Target: 3D domain-containing protein from Bacillaceae, possibly one domain of the full protein: MAKAKEEEKAREIAKAKEEEKAREIAKAKEEERAKEVSKNNIESAKRELTVVATAYTADPSENGTYGGRVLTAMGHDLTANPNMRIIAVDPKVIPLGSKVWVEGYGEAIAGDTGSAIKGNRIDVLMGSKSKAMNWGRQTVKVKIL

Starting antibody, heavy and light variable domains, each numbered sequentially from its own first residue: VH: EVKLLESGPGLVAPSESLSITCTISGFSITNHDFSWIRQPPGKGLEWLGVIDKFDDTYFNSLFKSRLSITRDNSKSQVFLEMDSLQTDDTAMYYCAKQIKTRGMGYWGQGTSVTVSS VL: EIVMTQSPKFMSTSIGDRVNITCKATQNIGNLVTWYQQKPGQSPQALIFLASRRYTGVPARFTGSGSGTDFTLTINNVKSEDLADYFCLQDYDMPSTFGSGTKLEIK

Structure prediction before any mutation:
């Protein structure tokens, strides 16, 4: 009687450990699959551009003061989400809503515009003035996914 | 408090050049874009051009190569130059701060320019 | 260049009325329209951006609508302080262009 209960408890513990390992393996496989899908999307991009890329922030000192929030052209709340992967584009060159890959920035949504952001020019959103300053003004590749 | 103030010559003779200074206070202009707009008496608004934070400029083609826009960040100033003025260049001239996705959110009070002999 | 055709050119209205001012673009410009108010002797002030979003501090009686080529500024419950010229602006393509304006008078 006592030996049988001890063996049943050991099997339950072993099963729980095996289930946890299976979850960890499944999570790792899902992460690997997501990385591979991203890599394949970038490699299969149909359209590539070379652009001048600058950076901006959601900081009110850059965007002026309206007493309200900073929203993108598509309605993203940058005041609440200052680290969002968003770029400003010329909609005639890169349609709003496009998923893109930006060299040195990563995958992003073309969700914003600007009066000076026309032609082969983009503006990448950075979470701070120091990150925006470090980005500076550079020529990069953009792939429309 | 954001404030833009235009200062210009008031009266200009035909064929001469116009220079207008926009002085900005209330924020650092280093990371911001500025536009120039004019309004002829009793008429609508005409967009002249824009200077971005890297000194790149874009002009309305109707004004051809008559325009120059420059800036001096250390003085918090933006400058408009226009050559070969004629009487139909008579207008109120405004500078305005561009707002990334929202057009021109802050305007100066304007400065009146009359082109007359 | 994108032409913004604004109508009416002139409108006379009474306090409490509802007013519609329209702008039509010569091509699809998405929602990249800004509406301005210019009171007598003043510079323009922004009312509505991205076709339908009010700038902070703009009264709720001002609303914007439309997308693509047709845009409307609506003033509900007109007040005496709404005496002004009204302009639309497109910022889809350079040069940015304004509508010709609507002069609103209060009877």
């Amino acid at each position: 009687m006592a030996k049988a209960k001890e063996e049943e408890k050991a099997r339950e513990i072993a099963k729980a450990k095996e289930e946890e390992k299976a979850r960890e393996i499944a999570k790792a496989k899902e992460e690997e699959r997501a990385k591979e899908v991203s890599k394949n999307n970038i490699e299969s991009a149909k359209r590539e551009l070379t652009v001048v890329a600058t950076a901006y922030t959601a900081d009110p000192s850059e965007n002026g003061t309206y007493g309200g929030r900073v929203l993108t052209a598509m309605g993203h709340d940058l005041t609440a989400n200052p680290n969002m992967r968003i770029i400003a584009v010329d909609p005639k060159v890169i349609p709003l809503g496009s998923k893109v890959w930006v060299e040195g920035y990563g995958e992003a949504i073309a969700g914003d515009t600007g009066s000076a952001i026309k032609g082969n020019r983009i503006d990448v959103l950075m979470g701070s003035k120091s990150k925006a300053m470090n980005w500076g003004r550079q020529t990069v590749k953009v792939k429309i996914l | 408090e954001v404030k833009l103030l235009e200062s210009g010559p008031g009266l200009v003779a035909p064929s001469e050049s116009l220079s207008i200074t926009c002085t900005i206070s209330g924020f650092s202009i280093t990371n911001h874009d500025f536009s120039w707009i004019r309004q002829p008496p009793g008429k609508g608004l005409e967009w002249l051009g824009v200077i971005d934070k890297f000194d790149d400029t874009y002009f309305n083609s109707l004004f051809k190569s008559r325009l120059s826009i420059t800036r001096d960040n250390s003085k918090s100033q933006v400058f408009l130059e226009m050559d070969s003025l004629q009487t139909d260049d008579t207008a109120m001239y405004y500078c305005a701060k561009q707002i990334k996705t929202r057009g021109m959110g802050y305007w100066g009070q304007g400065t009146s320019v009359t082109v007359s002999s | 260049e994108i032409v913004m055709t604004q109508s009416p050119k002139f409108m006379s209205t009474s306090i409490g009325d509802r007013v519609n001012i329209t702008c039509k673009a010569t091509q699809n410009i998405g929602n990249l329209v800004t509406w301005y108010q210019q009171k007598p002797g003043q510079s323009p002030q922004a009312l509505i951006f991205l076709a339908s979003r009010r700038y902070t501090g703009v009264p709720a009686r001002f609303t914007g609508s439309g997308s693509g080529t047709d845009f409307t500024l609506t003033i509900n419950n007109v007040k005496s302080e709404d005496l002004a010229d009204y302009f639309c602006l497109q910022d889809y393509d350079m040069p940015s262009t304004f509508g010709s304006g609507t002069k609103l008078e209060i009877k």

Every structure and every binding effect described here was computed by a model, and none was measured in an experiment.

Mutant 1

Two light-chain substitutions, D91S and Y92R, were made together in CDR-L3. The pair was predicted to be harmful, and the baseline stayed as it was. In the baseline, light D91 hydrogen-bonded to target S115 and packed against it, while its backbone held target K118. Serine kept none of these contacts. Light Y92 had lain against target P91 and K92, but arginine only grazed P91. A likely contributor is charge, since R92 brought a second positive group close to target K92. Elsewhere, heavy D33 picked up a hydrogen bond to S115, while heavy Q98 lost its own to the same residue. The two substitutions cannot be separated here.

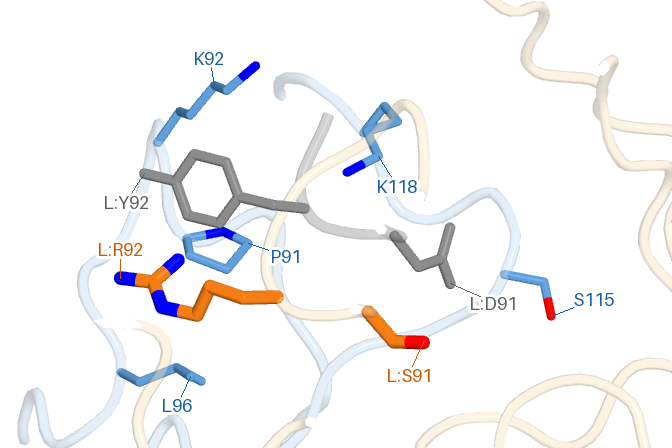
Close-up of light D91S and Y92R near target P91, K92, L96, S115 and K118, with old side chains in gray, new ones in orange and target residues in blue. The close-ups each come from a single predicted structure, whose polar contacts are dashed; the text follows the consensus of the predictions, so the two can differ.

Mutant 2

Heavy R102Y, in CDR-H3, was tested alone. It was predicted to be harmless, with no real change in affinity, and the baseline was kept. Heavy R102 had made only slight contact with target L71. The tyrosine did visibly more, with a side-chain hydrogen bond to the backbone of target G64 and packing against G64 and T65. The contacts do not explain why these additions brought no expected gain.

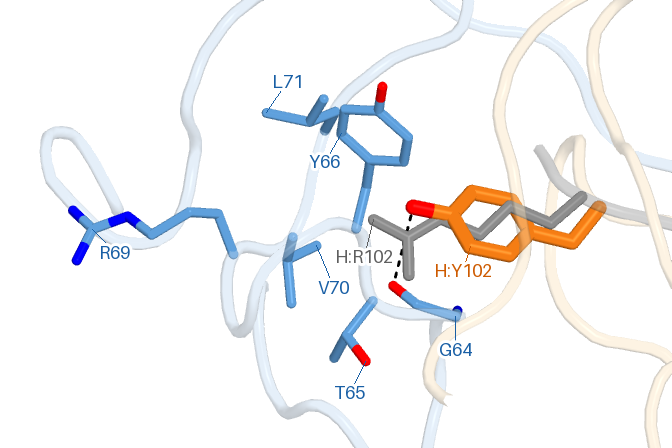
Close-up of heavy R102Y near target G64, T65, Y66, R69, V70 and L71.

Mutant 3

Light G30L placed a leucine in CDR-L1 where there had been no side chain. This single substitution was expected to enhance affinity, so it was carried into the baseline. Light G30 had no lasting contact with the target, whereas L30 packed against target P91 and L96. The probable reason is simple: a nonpolar side chain now covered a nonpolar patch that glycine had left open.

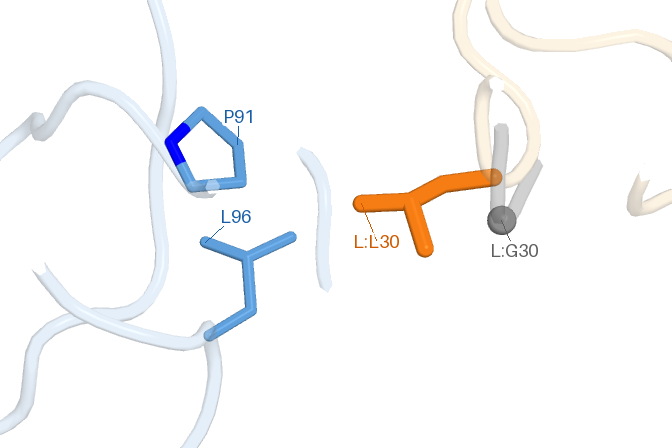
Close-up of light G30L near target P91 and L96.

Mutant 4

Three substitutions were combined: heavy D33K in CDR-H1, heavy T101I in CDR-H3 and light R53I in CDR-L2. Together they were predicted to be strongly harmful, and none was kept. Heavy position 33 grazed target A116 both before and after. Heavy I101 held on to target T113 and added D112. The clearest direct loss was at light position 53, where arginine had packed against target L71 and hydrogen-bonded to the backbone of T72. Isoleucine kept the packing but has no side-chain group able to hydrogen-bond, which may account for part of the drop. Contacts by heavy Y58, light L30 and light L50 also disappeared, so the blame cannot be assigned to one substitution.

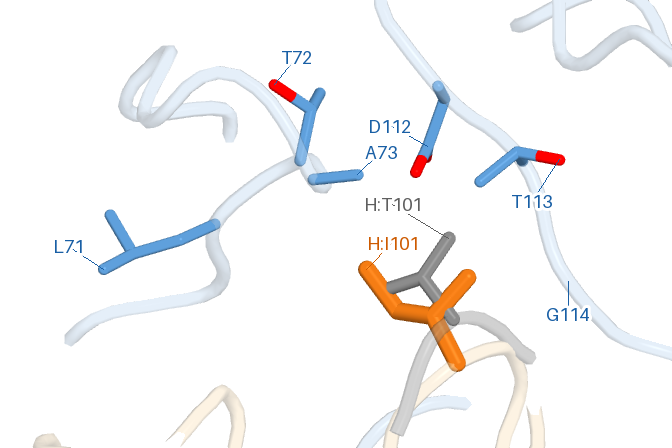
Close-up of heavy T101I near target L71, T72, A73, D112, T113 and G114.

Mutant 5

Heavy Y58H and light Y55L, both in second CDR loops, were introduced as a pair. They were predicted to be harmless overall, and the baseline did not move. Heavy Y58 had hydrogen-bonded to target R121, and histidine made no steady contact in its place. On the light chain, Y55 had been idle, while L55 packed against target Y66. The new nonpolar contact may have offset the lost hydrogen bond, though the pair leaves that untested.

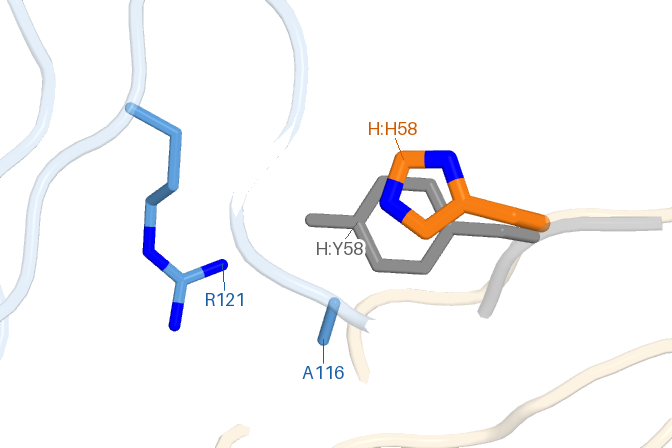
Close-up of heavy Y58H near target A116 and R121.

Mutant 6

Heavy K100Y, in CDR-H3, was joined with light D91H, in CDR-L3. The pair was expected to reduce affinity by a wide margin, and it was not adopted. Heavy K100 had packed against target Y56, formed a salt bridge with D123 and shared a backbone-to-backbone hydrogen bond with S115. Tyrosine still reached Y56, added T113 and G114, and hydrogen-bonded to D123, but it carries no positive charge to pair with that aspartate. Light H91 lost the S115 contacts of D91 and only brushed K118. One inference is that the new packing did not repay the combined loss of ionic and polar contacts; which position cost more is unknown.

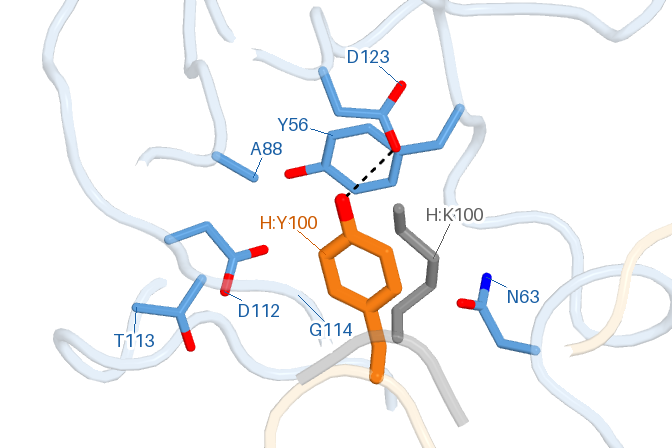
Close-up of heavy K100Y near target Y56, N63, A88, D112, T113, G114 and D123.

Mutant 7

Heavy R102L and light T56M were made together. The pair was predicted to be helpful, and both substitutions entered the baseline. Neither new side chain explains this directly. Heavy R102 had by now hydrogen-bonded to the backbone of target L71, and L102 made no lasting contact at all. Light position 56 grazed target T65 before and after. The visible gains lay at heavy K100, which packed against target N63 and formed backbone-to-backbone hydrogen bonds with E62 and G64, while heavy T101 lost its packing on T113. The improvement may therefore have come through a resettled CDR-H3, but that remains a guess.

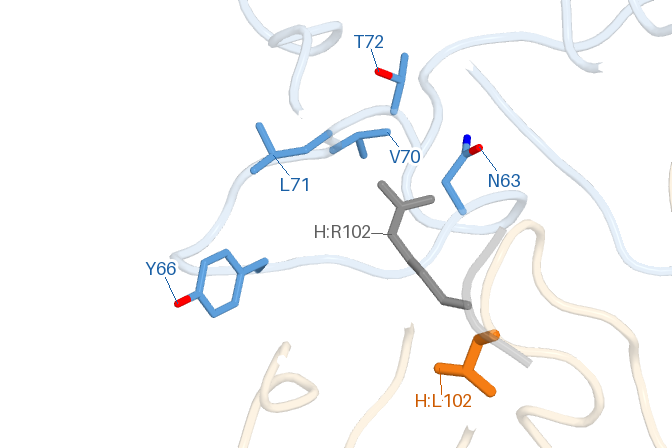
Close-up of heavy R102L near target N63, Y66, V70, L71 and T72.

Mutant 8

This mutant carried heavy F54W, heavy T101Y and light R53A. It was predicted to be harmful, and the baseline was retained. Heavy W54 packed against target T54, G136 and R137 just as phenylalanine had. Heavy Y101 gained a hydrogen bond to T113 and packed against T113 and G114, where threonine had made only loose contacts. Light A53 still touched Y66 but lost the side-chain hydrogen bonds that R53 had made to the backbone of T72 and A73. Alanine has nothing with which to replace them, which is a plausible share of the cost. Heavy K100 also exchanged its salt bridge with D123 for one with D112, and heavy K53 released the backbone of A55.

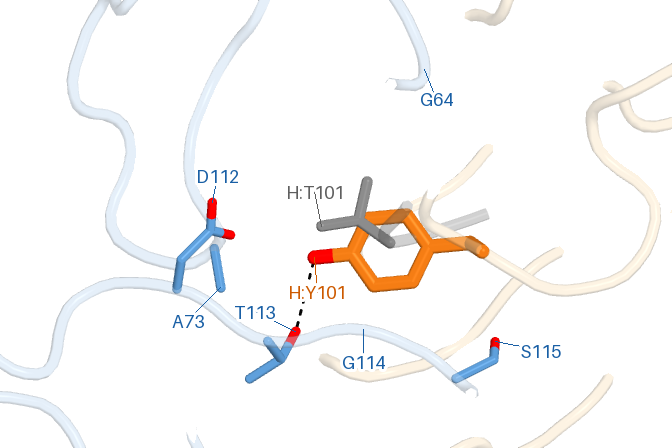
Close-up of heavy T101Y near target G64, A73, D112, T113, G114 and S115.

Mutant 9

Heavy D56Q, light L50F and light D91A were combined. A large loss of affinity was expected, and the baseline stood. Heavy D56 had held target R137 in a salt bridge; glutamine is uncharged, so it could only pack there, and this may be part of the penalty. Light F50 kept the packing on A73. Light A91 preserved the backbone hydrogen bond to K118 but gave up the contacts D91 had made with S115. Heavy K100 also lost its packing on N63 and its bond to G64. No single substitution can be held responsible.

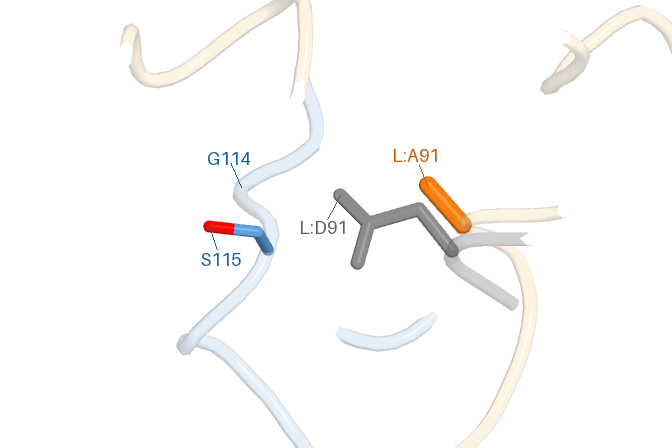
Close-up of light D91A near target G114 and S115.

Mutant 10

Three light-chain substitutions, L30Y, L50A and Y92H, were tested at once. They were predicted to be harmful as a group and were set aside. Light Y30 packed against target P91 and also L96, so that position lost no contact. Light A50 no longer reached A73, as L50 had. Light H92 moved onto P91, giving up both the packing and the backbone hydrogen bond that Y92 had made with K92. Alanine's small size probably explains the empty space at A73, but the share of the loss due to each substitution is not known.

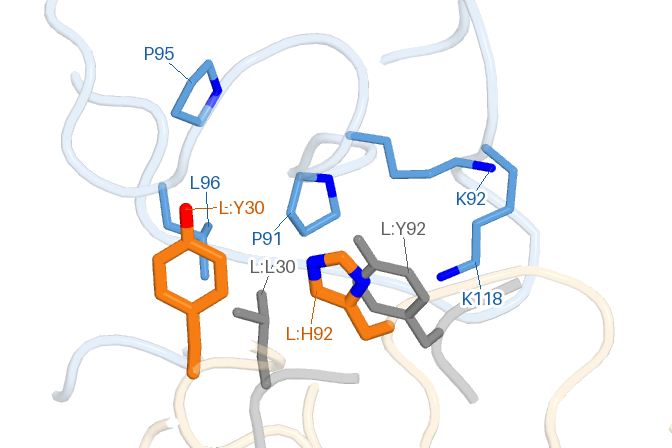
Close-up of light L30Y and Y92H near target P91, K92, P95, L96 and K118.

Mutant 11

Heavy F54L, light L30F and light Y55L came together in this mutant. The combination was expected to reduce affinity, leaving the baseline unchanged. Heavy L54 kept target T54 and R137, lost G136 and gained R121. Light F30 lost the P91 contact that L30 had made, and light L55 only grazed T65. Heavy K53 formed a new salt bridge with D123, but heavy K100 lost N63 and G64, and light Y92 lost its backbone bond to K92. The lost contacts may have outweighed the added ionic one, with no way to say which substitution began the shift.

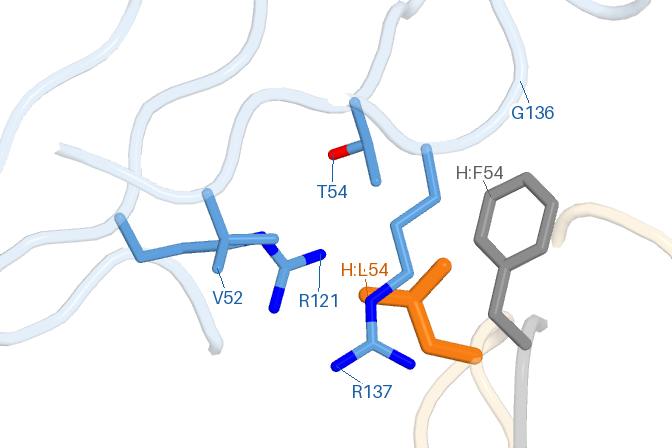
Close-up of heavy F54L near target V52, T54, R121, G136 and R137.

Mutant 12

Heavy K100R was tested alone. It was predicted to be harmless, and the baseline kept its lysine. Arginine retained the packing on target Y56 and N63, the backbone-to-backbone bonds with E62 and G64, and the salt bridge with D123. It also added a side-chain hydrogen bond to the backbone of T113. Both residues are positively charged, which fits the even result.

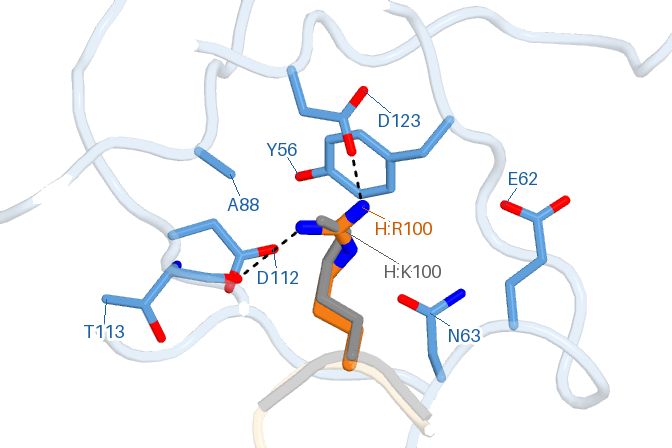
Close-up of heavy K100R near target Y56, E62, N63, A88, D112, T113 and D123.

Mutant 13

Three neighbors in CDR-H3 changed together: heavy I99L, K100R and T101N. The trio was predicted to be helpful and became the new baseline. Heavy L99 packed against target E62 as well as N63, where isoleucine had reached only N63. Heavy R100 kept Y56 and the backbone bond with E62, and gained the backbone of T113, but lost the salt bridge with D123. Heavy N101 barely met L71. Because K100R had been neutral alone, the gain more likely involved I99L, T101N or the combination; the wider nonpolar contact of L99 is one candidate.

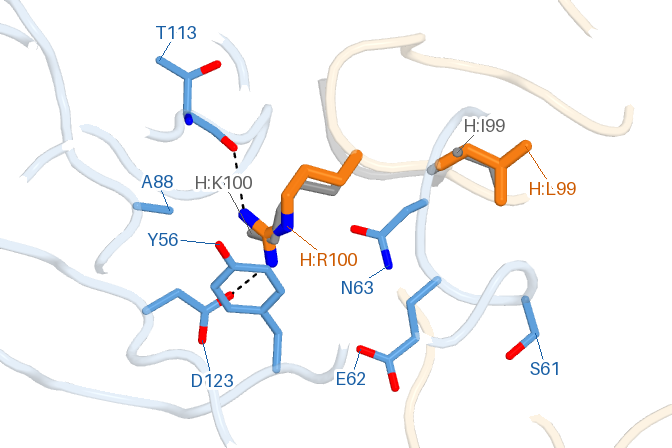
Close-up of heavy I99L and K100R near target Y56, S61, E62, N63, A88, T113 and D123.

Mutant 14

Heavy F54T, heavy R100L and light D91L were introduced together. The set was predicted to be harmless, so the baseline remained. Heavy T54 kept only target R137 of the three residues F54 had touched. Heavy L100 lost the backbone of T113 but packed against Y56 and G114. Light L91 lost S115 and kept its backbone bond to K118. Meanwhile heavy K53 formed a salt bridge with D123, and heavy Q98 hydrogen-bonded to S115. These new polar contacts may have balanced the losses.

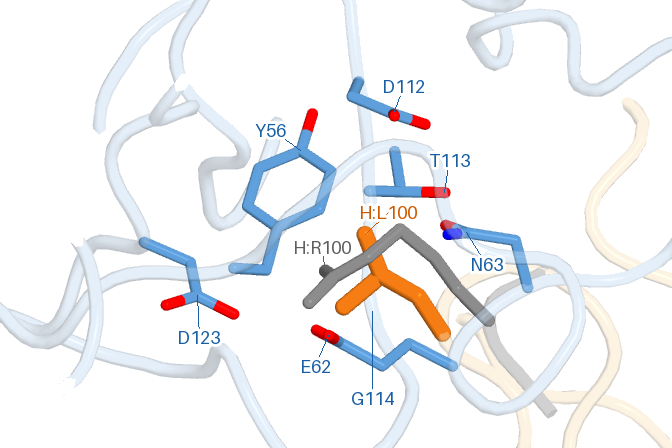
Close-up of heavy R100L near target Y56, E62, N63, D112, T113, G114 and D123.

Mutant 15

Heavy F54I, light F49V and light L50I formed this mutant. It was predicted to be harmless, and the baseline was not replaced. Heavy I54 packed against target T54, R121 and R137, and its backbone hydrogen-bonded to R137. Light V49 kept Y66 but lost G64 and T65, as expected of a smaller side chain. Light position 50 grazed A73 throughout. New contacts by heavy K53 with D123 and heavy Q98 with S115 may have made up the difference.

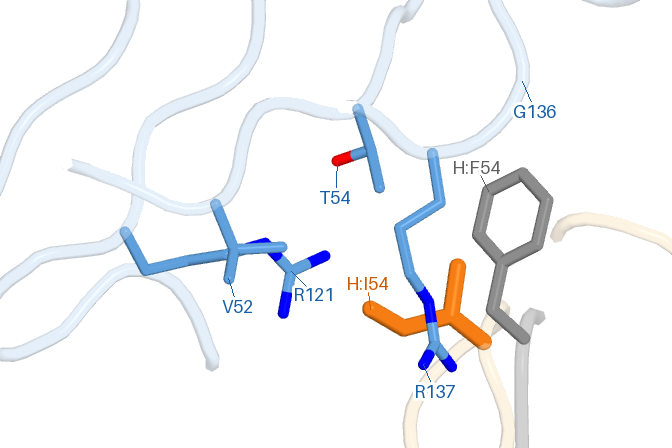
Close-up of heavy F54I near target V52, T54, R121, G136 and R137.

The final baseline

The overall best was mutant 13, which joined heavy I99L, K100R, T101N and R102L with light G30L and T56M. Its affinity was expected to be far higher than that of the starting antibody, and its modelled pose was a confident one. Final sequence: VH: EVKLLESGPGLVAPSESLSITCTISGFSITNHDFSWIRQPPGKGLEWLGVIDKFDDTYFNSLFKSRLSITRDNSKSQVFLEMDSLQTDDTAMYYCAKQLRNLGMGYWGQGTSVTVSS VL: EIVMTQSPKFMSTSIGDRVNITCKATQNILNLVTWYQQKPGQSPQALIFLASRRYMGVPARFTGSGSGTDFTLTINNVKSEDLADYFCLQDYDMPSTFGSGTKLEIK

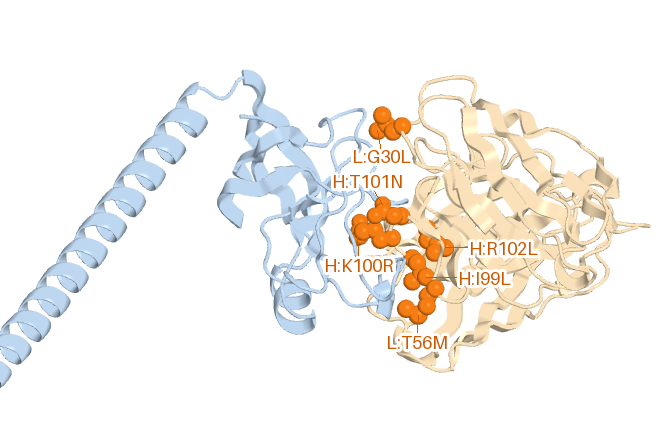
The whole final complex, with the target in pale blue, the binder in pale orange and the side chains that differ from the start shown as orange spheres.

What this target asks of a binder

The clearest lesson is at light position 30, where leucine alone was predicted to help by covering target P91 and L96. Tyrosine and phenylalanine there appeared only in harmful combinations, so the predictions favor leucine without proving the aromatics at fault. Light position 53 favors arginine, which reaches the backbone of target T72 and A73; both nonpolar replacements lost those bonds in harmful mutants, though always in company. At light 92, tyrosine beside K92 looks preferable to arginine or histidine, with the same caution.

On the heavy chain, D56 faces target R137, and an acidic side chain seems worth keeping. Position 100 accepts lysine or arginine equally when changed alone, and leucine was tolerated within a neutral set, so the salt bridge with D123 is not strictly required. Leucine at 99 suits the surface around E62 and N63, although its benefit was never isolated. Position 54 tolerated threonine and isoleucine in neutral sets, so phenylalanine is useful there but not clearly essential.

Light D91 remains unsettled: serine, histidine and alanine came with losses, yet leucine came with none. Overall, the predictions favor nonpolar cover over P91 and L96, acidic partners for R121 and R137, and side chains that can hydrogen-bond to the exposed backbone near T72. They advise against adding positive charge beside K92 or trimming several contacts at once.